Scientist: The binder covers a helical face and neighboring loops, where hydrophobic and acidic side chains mix, on an alpha/beta fold hydrolase from Facklamia hominis. It is a nanobody, numbered sequentially along its chain.

Target: MLLDHVDRLSPDRMIILDGAIITQDFMNTTIEEELAFTRQYIRANQLDMDSDTISTLLKIKFNADCDLFDRALQVPTLLLLADSPEELLEYKRAKVERHRHQTMIKSCFIANTSHDFHTEKPKEIAKAIRDFLSNDV

Starting binder: DVQLVESGGGLVQPGGSLRLSCAASESIFTIKYLAWYRQGPGEQRELVAVINFYRITIYADSVKGRFTISRDNAKNMVYLLMSNLRPEDTAVYYCNRFLHGPWGQGTQVTVSS

Structure prediction before any mutation:
Amino acid sequence: MLLDHVDRLSPDRMIILDGAIITQDFMNTTIEEELAFTRQYIRANQLDMDSDTISTLLKIKFNADCDLFDRALQVPTLLLLADSPEELLEYKRAKVERHRHQTMIKSCFIANTSHDFHTEKPKEIAKAIRDFLSNDV
Amino acid sequence: DVQLVESGGGLVQPGGSLRLSCAASESIFTIKYLAWYRQGPGEQRELVAVINFYRITIYADSVKGRFTISRDNAKNMVYLLMSNLRPEDTAVYYCNRFLHGPWGQGTQVTVSS
């Protein structure tokens, strides 16, 4: 979702939280499943989100079926990745290793976290972001 | 297609607990959404719970706080732990990929004094 706004904002940096890496070569899903789960999630969490906008964005994401490494990024990008569940970690590690020569993307795994890691370890997330924005190596 | 077979149903008193199991014939490793449904007497089949491969879960309002869906990809199993059971939970329970059929035989849960 964040990737599609980069050119509009013309930012100096981009930060992605455990997203933009899993493609249909791994997952077994349909657009109908994605739409239905998202509507149930919105209802279950009482989120105030426009249904038509969400549906349009999901269809665009699903049809594109590309990860961050497939895009021609214009700015340095930090990709923070959760390390659980183990079967997703193995997939993520393989993809990061496959693209280890990509210089625009810095990938970092946050130990002992799940997909909601921004709530689990906010201090580690903040430190990784600060280090990235300061141009530390 | 993956075959999913439900088990673990039975007769239980109100307030009791049961764990339903769902065994897959093939790996569920890459199946993003797995779900439990139920159909009570004379009722339409309804969604009970969904779990994705991140283990994010969604529950029907009627079971939230009492039921827990889980998945064990290594064993190709999906579970539904039911606690504090009520007579209105009486139904045939079905496991499947989210939004998919055909439906199996299901497993009967009967909550009665």

Colleague: All structures and outcomes here are computed rather than measured. Each mutant is built on and compared with the baseline, the best design so far.

Scientist: Binder Lys32 salt-bridges target Glu34, Arg97 hydrogen-bonds target Asn28, and Leu99 touches target Glu32, Glu33 and Ala36. Is Lys32Arg+Arg97His+Leu99Glu expected to enhance or reduce affinity?

Colleague: Expected to reduce it greatly, with no reliable binding pose. Glutamate beside the target's acids may be repelled, though no edit is isolated.

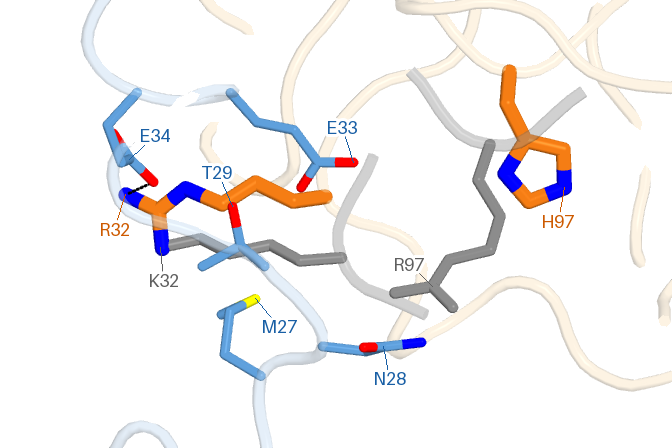
Lys32Arg and Arg97His near target Asn28 and Glu34, with old side chains gray, new ones orange and target residues blue. Here and below, any dashes link polar atoms that lie close in one sampled model; the description keeps to bonds found in a majority of the models.

Scientist: Binder Arg55 touches target Pro85 and salt-bridges Glu87. Would Arg55Tyr+Arg97Gln be a stronger or weaker candidate?

Colleague: Neither; it is predicted to be about equivalent. Tyr55 grazes Pro85 and Gln97 has no stable contact, so both arginines seem dispensable here.

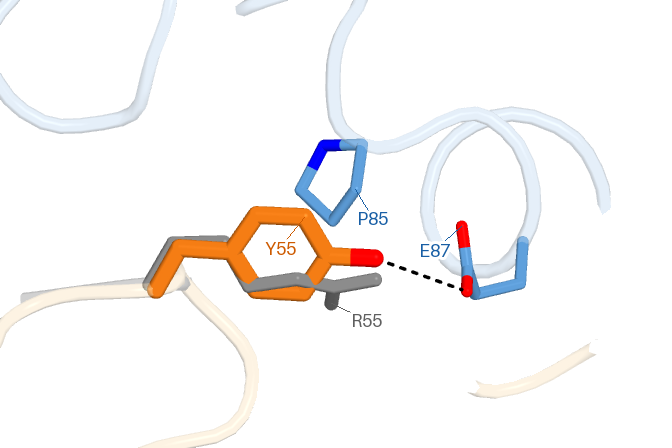
Arg55Tyr near target Pro85 and Glu87.

Scientist: In CDR2, Phe53 meets target Ile22, Phe26, Met27 and Leu88; Tyr54 meets target Ile22, Leu88 and His115; Ile56 meets target Tyr41. How should Phe53Ile+Tyr54His+Ile56Asn rank?

Colleague: Below the baseline, by prediction. Ile53 keeps only Met27 and Leu88, His54 only His115, and Asn56 makes glancing contacts. Less hydrophobic surface is probably buried.

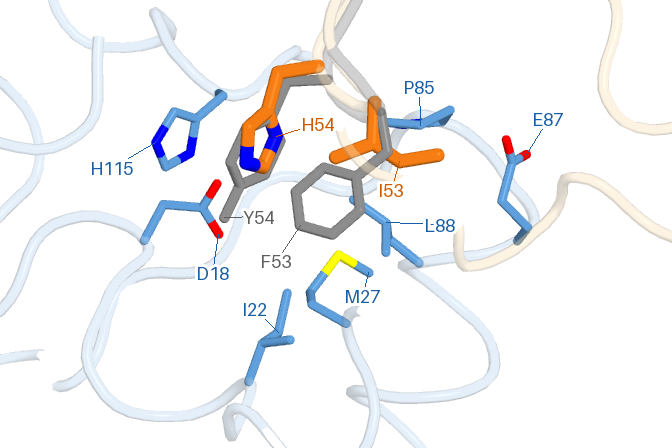
Phe53Ile and Tyr54His near target Ile22, Leu88 and His115.

Scientist: Tyr33, in CDR1, touches target Glu33 and Phe37 and hydrogen-bonds Glu34. Is Tyr33Asn expected to enhance or reduce affinity?

Colleague: Expected to do neither. Asparagine hydrogen-bonds target Thr29, Glu33 and Glu34, perhaps offsetting the lost ring packing.

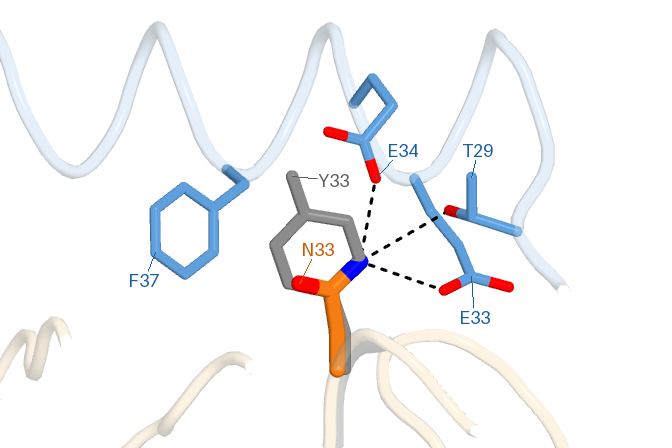
Tyr33Asn near target Thr29, Glu33, Glu34 and Phe37.

Scientist: Phe53Thr+Leu99Tyr alters contacts with the target's hydrophobic cluster and acidic helix. A stronger or weaker candidate?

Colleague: Much weaker, the prediction suggests, with no convincing pose. Threonine may be too small and polar for the cluster, or tyrosine may crowd the helix.

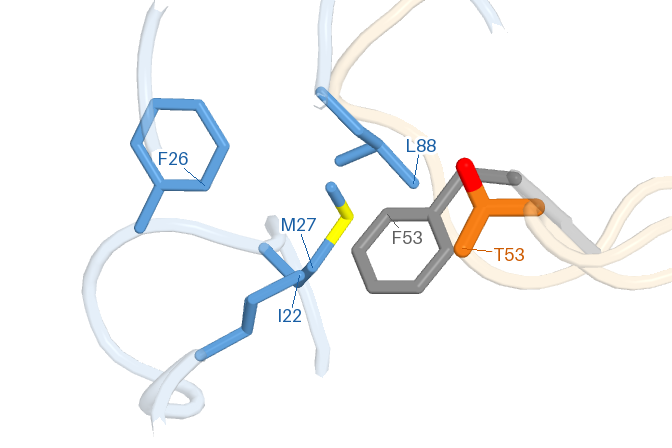
Phe53Thr near target Ile22, Phe26, Met27 and Leu88.

Scientist: Tyr33His+Phe53Met+Tyr54Asn replaces the ring beside target Glu34 and both rings on Ile22 and Leu88. Where should it rank?

Colleague: Far below the baseline, with no dependable modelled pose. Losing both CDR2 aromatics is a plausible cause.

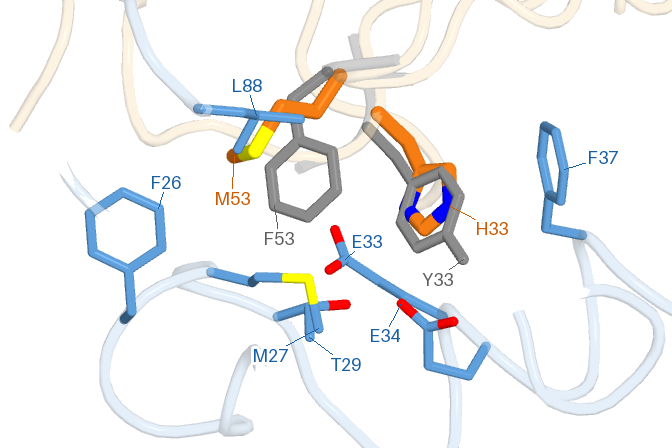
Tyr33His and Phe53Met near target Met27, Glu34 and Phe37.

Scientist: Binder Lys32 touches target Met27, Thr29 and Glu34, while His100 hydrogen-bonds target Glu33. Should Lys32Arg+His100Asp enhance or reduce affinity?

Colleague: It is expected to reduce it. Arginine keeps lysine's contacts and salt bridge, but Asp100 finds no lasting partner, possibly repelled by Glu33.

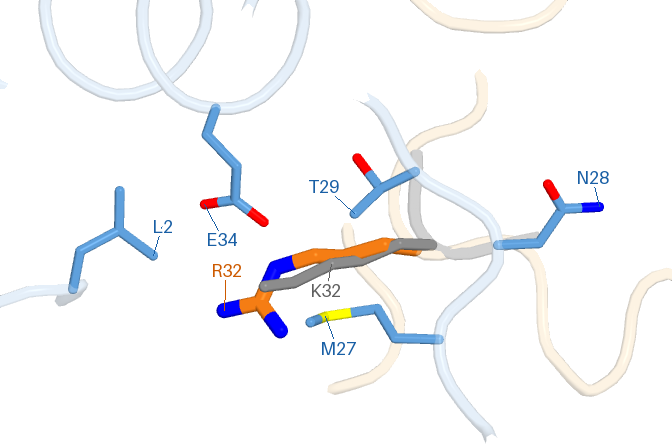
Lys32Arg near target Met27, Thr29 and Glu34.

Scientist: Phe53Tyr+Tyr54Thr+Arg97Gln changes the rings on the cluster and the arginine bonded to target Asn28. Stronger or weaker?

Colleague: Predicted weaker. Tyr53 loses target Phe26, Thr54 keeps only target His115, and Gln97 disengages. Binder Thr30 and Asn73 also lose hydrogen bonds, so poorer packing may unsettle neighboring contacts.

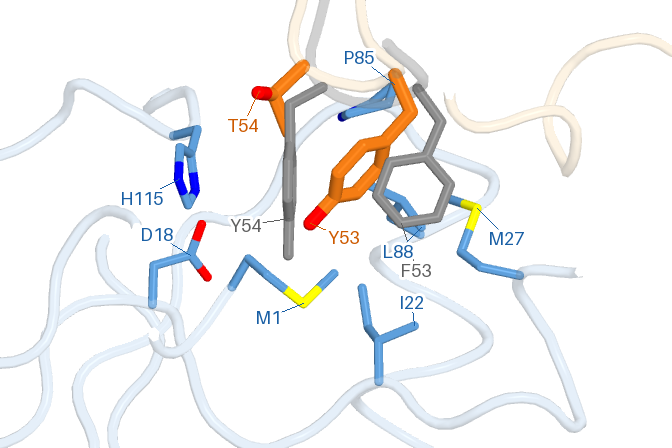
Phe53Tyr and Tyr54Thr near target Ile22, Leu88 and His115.

Scientist: Phe29, in CDR1, rests against target Glu87. How should Phe29Lys rank?

Colleague: Above the baseline in the predictions, so it becomes the new baseline. Lys29 still touches Glu87, while Tyr33 gains target Thr29 and Phe53 loses target Phe26. A positive charge probably suits that acid better, although no salt bridge appears.

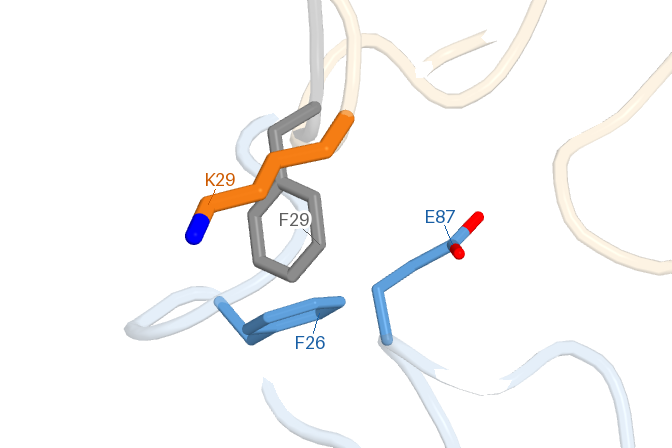
Phe29Lys near target Phe26 and Glu87.

Scientist: Binder Thr30 touches target Phe26, and Tyr33 now spans target Thr29, Glu33, Glu34 and Phe37. Is Thr30Gly+Tyr33His expected to enhance or reduce affinity?

Colleague: Expected to enhance it, and both edits carry forward. His33 hydrogen-bonds Glu33 and touches Phe37. The backbones of binder Gly30 and Lys32 bond to that of target Asn28, and Phe53 regains Phe26. Glycine's flexibility may help the loops fit together.

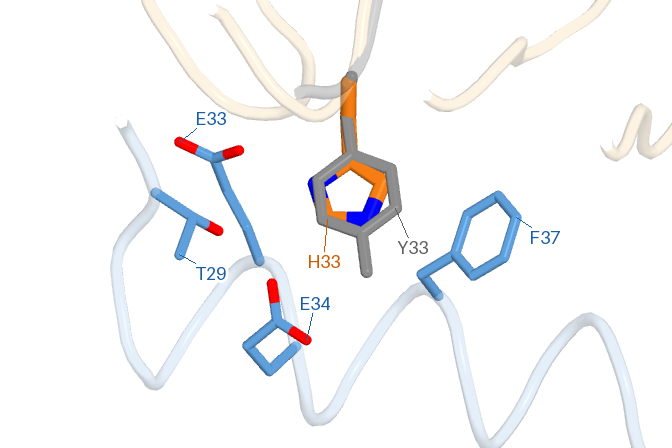
Tyr33His near target Glu33, Glu34 and Phe37.

Scientist: Ile58, in CDR2, lies against target Phe37, Gln40 and Tyr41. Would Ile58Val be stronger or weaker?

Colleague: Weaker, by prediction. Valine keeps those partners and contacts appear elsewhere, so the contacts don't explain it. The shorter side chain may fit less snugly.

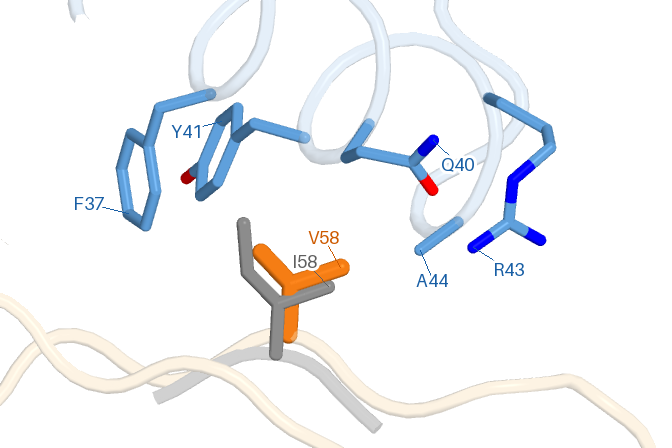
Ile58Val near target Phe37, Gln40 and Tyr41.

Scientist: Binder Ile56 touches target Phe37 and Tyr41. In CDR3, Phe98 meets target Ala36 and Phe37, and Leu99 meets target Glu32 and Ala36. Where should Ile56Thr+Phe98Met+Leu99Ala rank?

Colleague: Predicted above the baseline, so all three edits stay. Thr56 keeps its partners, Met98 adds target Gln40, and Ala99 only brushes target Glu33. Binder Arg97 gains contacts with target Asn28 and Glu33, while His33 and His100 lose their bonds to Glu33. Flexible methionine may fit the helix better, but credit cannot be assigned.

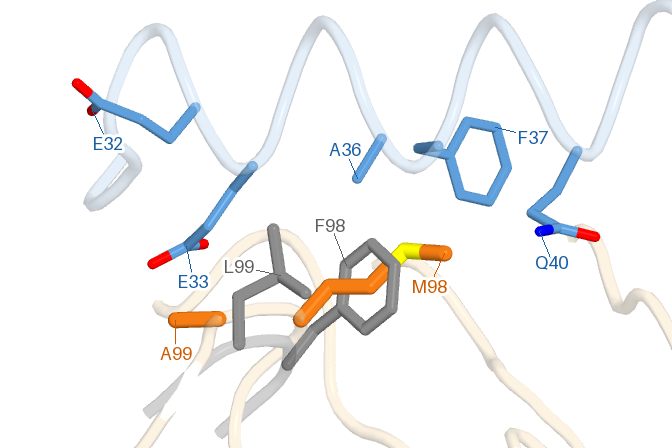
Phe98Met and Leu99Ala near target Ala36, Phe37 and Gln40.

Scientist: Binder Lys32 still salt-bridges target Glu34, and Tyr54 covers target Ile22, Leu88 and His115. Should Lys32Thr+Tyr54Asn enhance or reduce affinity?

Colleague: A large reduction is expected. Thr32 hardly reaches the target, and Asn54 retains only His115. Losing charge pairing and aromatic packing together probably explains it.

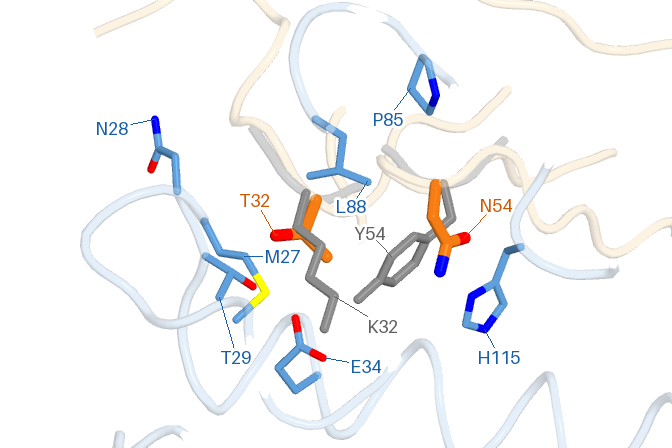
Lys32Thr and Tyr54Asn near target Glu34, Leu88 and His115.

Scientist: Binder Ile58 and Met98 both touch target Phe37 and Gln40. Is Ile58Val+Met98Leu a stronger or weaker candidate?

Colleague: Far weaker, as modelled. Val58 keeps its partners, Leu98 loses Gln40, and binder Lys32 and Arg97 lose hydrogen bonds to target Asn28. Valine was unfavorable alone; branched leucine may add to the cost.

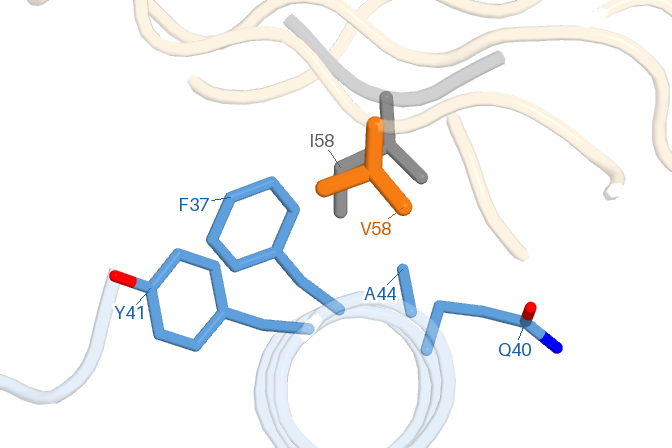
Ile58Val near target Phe37, Gln40 and Tyr41.

Scientist: How should Lys32Thr+Tyr54Gly rank, replacing the lysine on target Glu34 and the tyrosine on the cluster?

Colleague: Far below the baseline, by prediction. The salt bridge disappears, and Gly54 merely skims target Pro85 and Leu88. Both replacements seem too short.

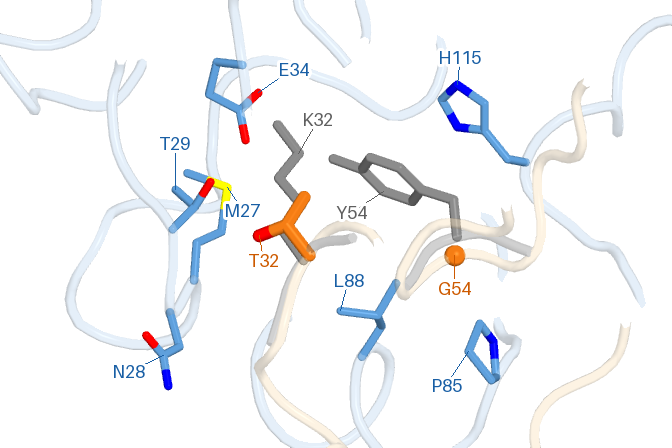
Lys32Thr and Tyr54Gly near target Glu34, Pro85 and Leu88.

Scientist: Binder Gly30 bonds to target Asn28, Asn52 touches target Phe37, and Arg55 pairs with target Glu87. Is Gly30His+Asn52Ile+Arg55Tyr expected to enhance or reduce affinity?

Colleague: Expected to reduce it sharply, leaving no trustworthy pose. Arg55Tyr was tolerated in an earlier combination, so crowding at binder position 30 or 52 is a tentative explanation.

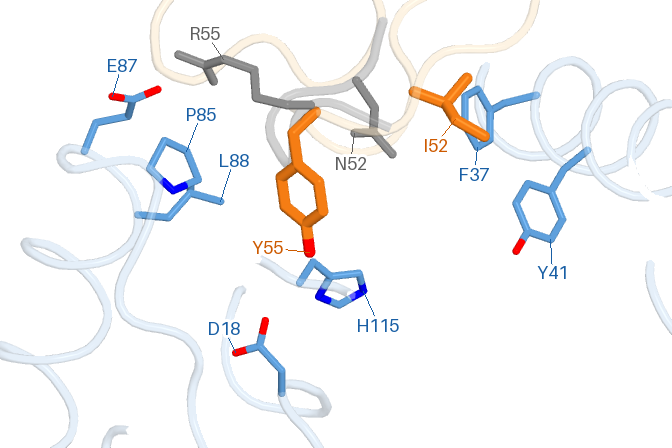
Arg55Tyr and Asn52Ile, overlaid on the baseline's pose, near target Phe37 and Glu87.

Scientist: Binder His33 now touches target Glu34 and Phe37. Would His33Tyr be stronger or weaker?

Colleague: Predicted weaker, although tyrosine adds target Thr29 and Glu33 and hydrogen-bonds Glu34. Binder Thr56 loses Phe37, hinting that the larger ring shifts the fit, but the contacts give no clear explanation.

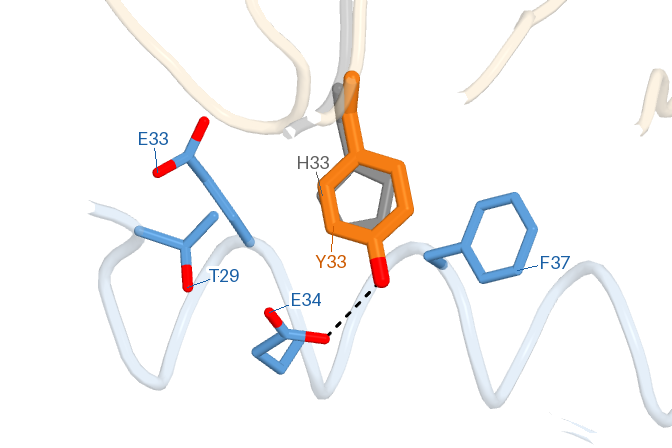
His33Tyr near target Thr29, Glu33, Glu34 and Phe37.

Scientist: Which design comes out best overall?

Colleague: The one carrying Phe29Lys+Thr30Gly+Tyr33His+Ile56Thr+Phe98Met+Leu99Ala. It is predicted to bind far better than the start, with a confidently modelled interface.

Its sequence: DVQLVESGGGLVQPGGSLRLSCAASESIKGIKHLAWYRQGPGEQRELVAVINFYRTTIYADSVKGRFTISRDNAKNMVYLLMSNLRPEDTAVYYCNRMAHGPWGQGTQVTVSS

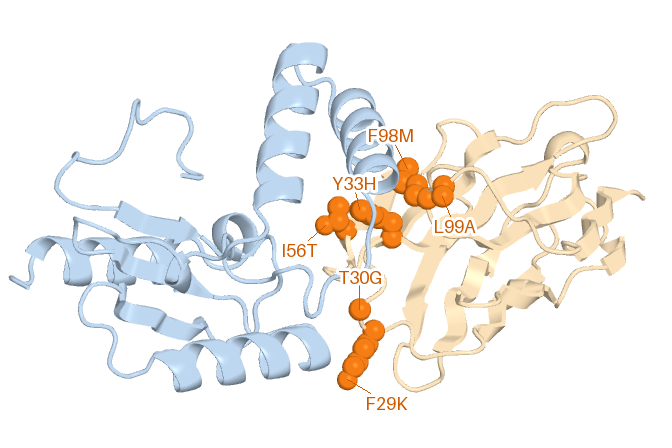
The final complex, with the target pale blue, the binder pale orange and side chains differing from the start as orange spheres.

Scientist: What does this target want from a binder?

Colleague: The predictions favor aromatic Phe53 and Tyr54 over the target's cluster around Ile22 and Leu88, and a long, positive Lys32 reaching target Glu34, though these positions only changed alongside others. Around target Phe37, they favor isoleucine over valine at binder position 58, histidine over tyrosine at 33, and Met98 together with Thr56 and Ala99. They also favor Lys29 beside target Glu87 and, in combination with His33, Gly30 against the backbone of target Asn28.

They disfavor mutants that shrink the CDR2 aromatics, shorten binder residue 32, or place acidic CDR3 residues near target Glu32 and Glu33. Extra contacts alone do not ensure better predicted binding.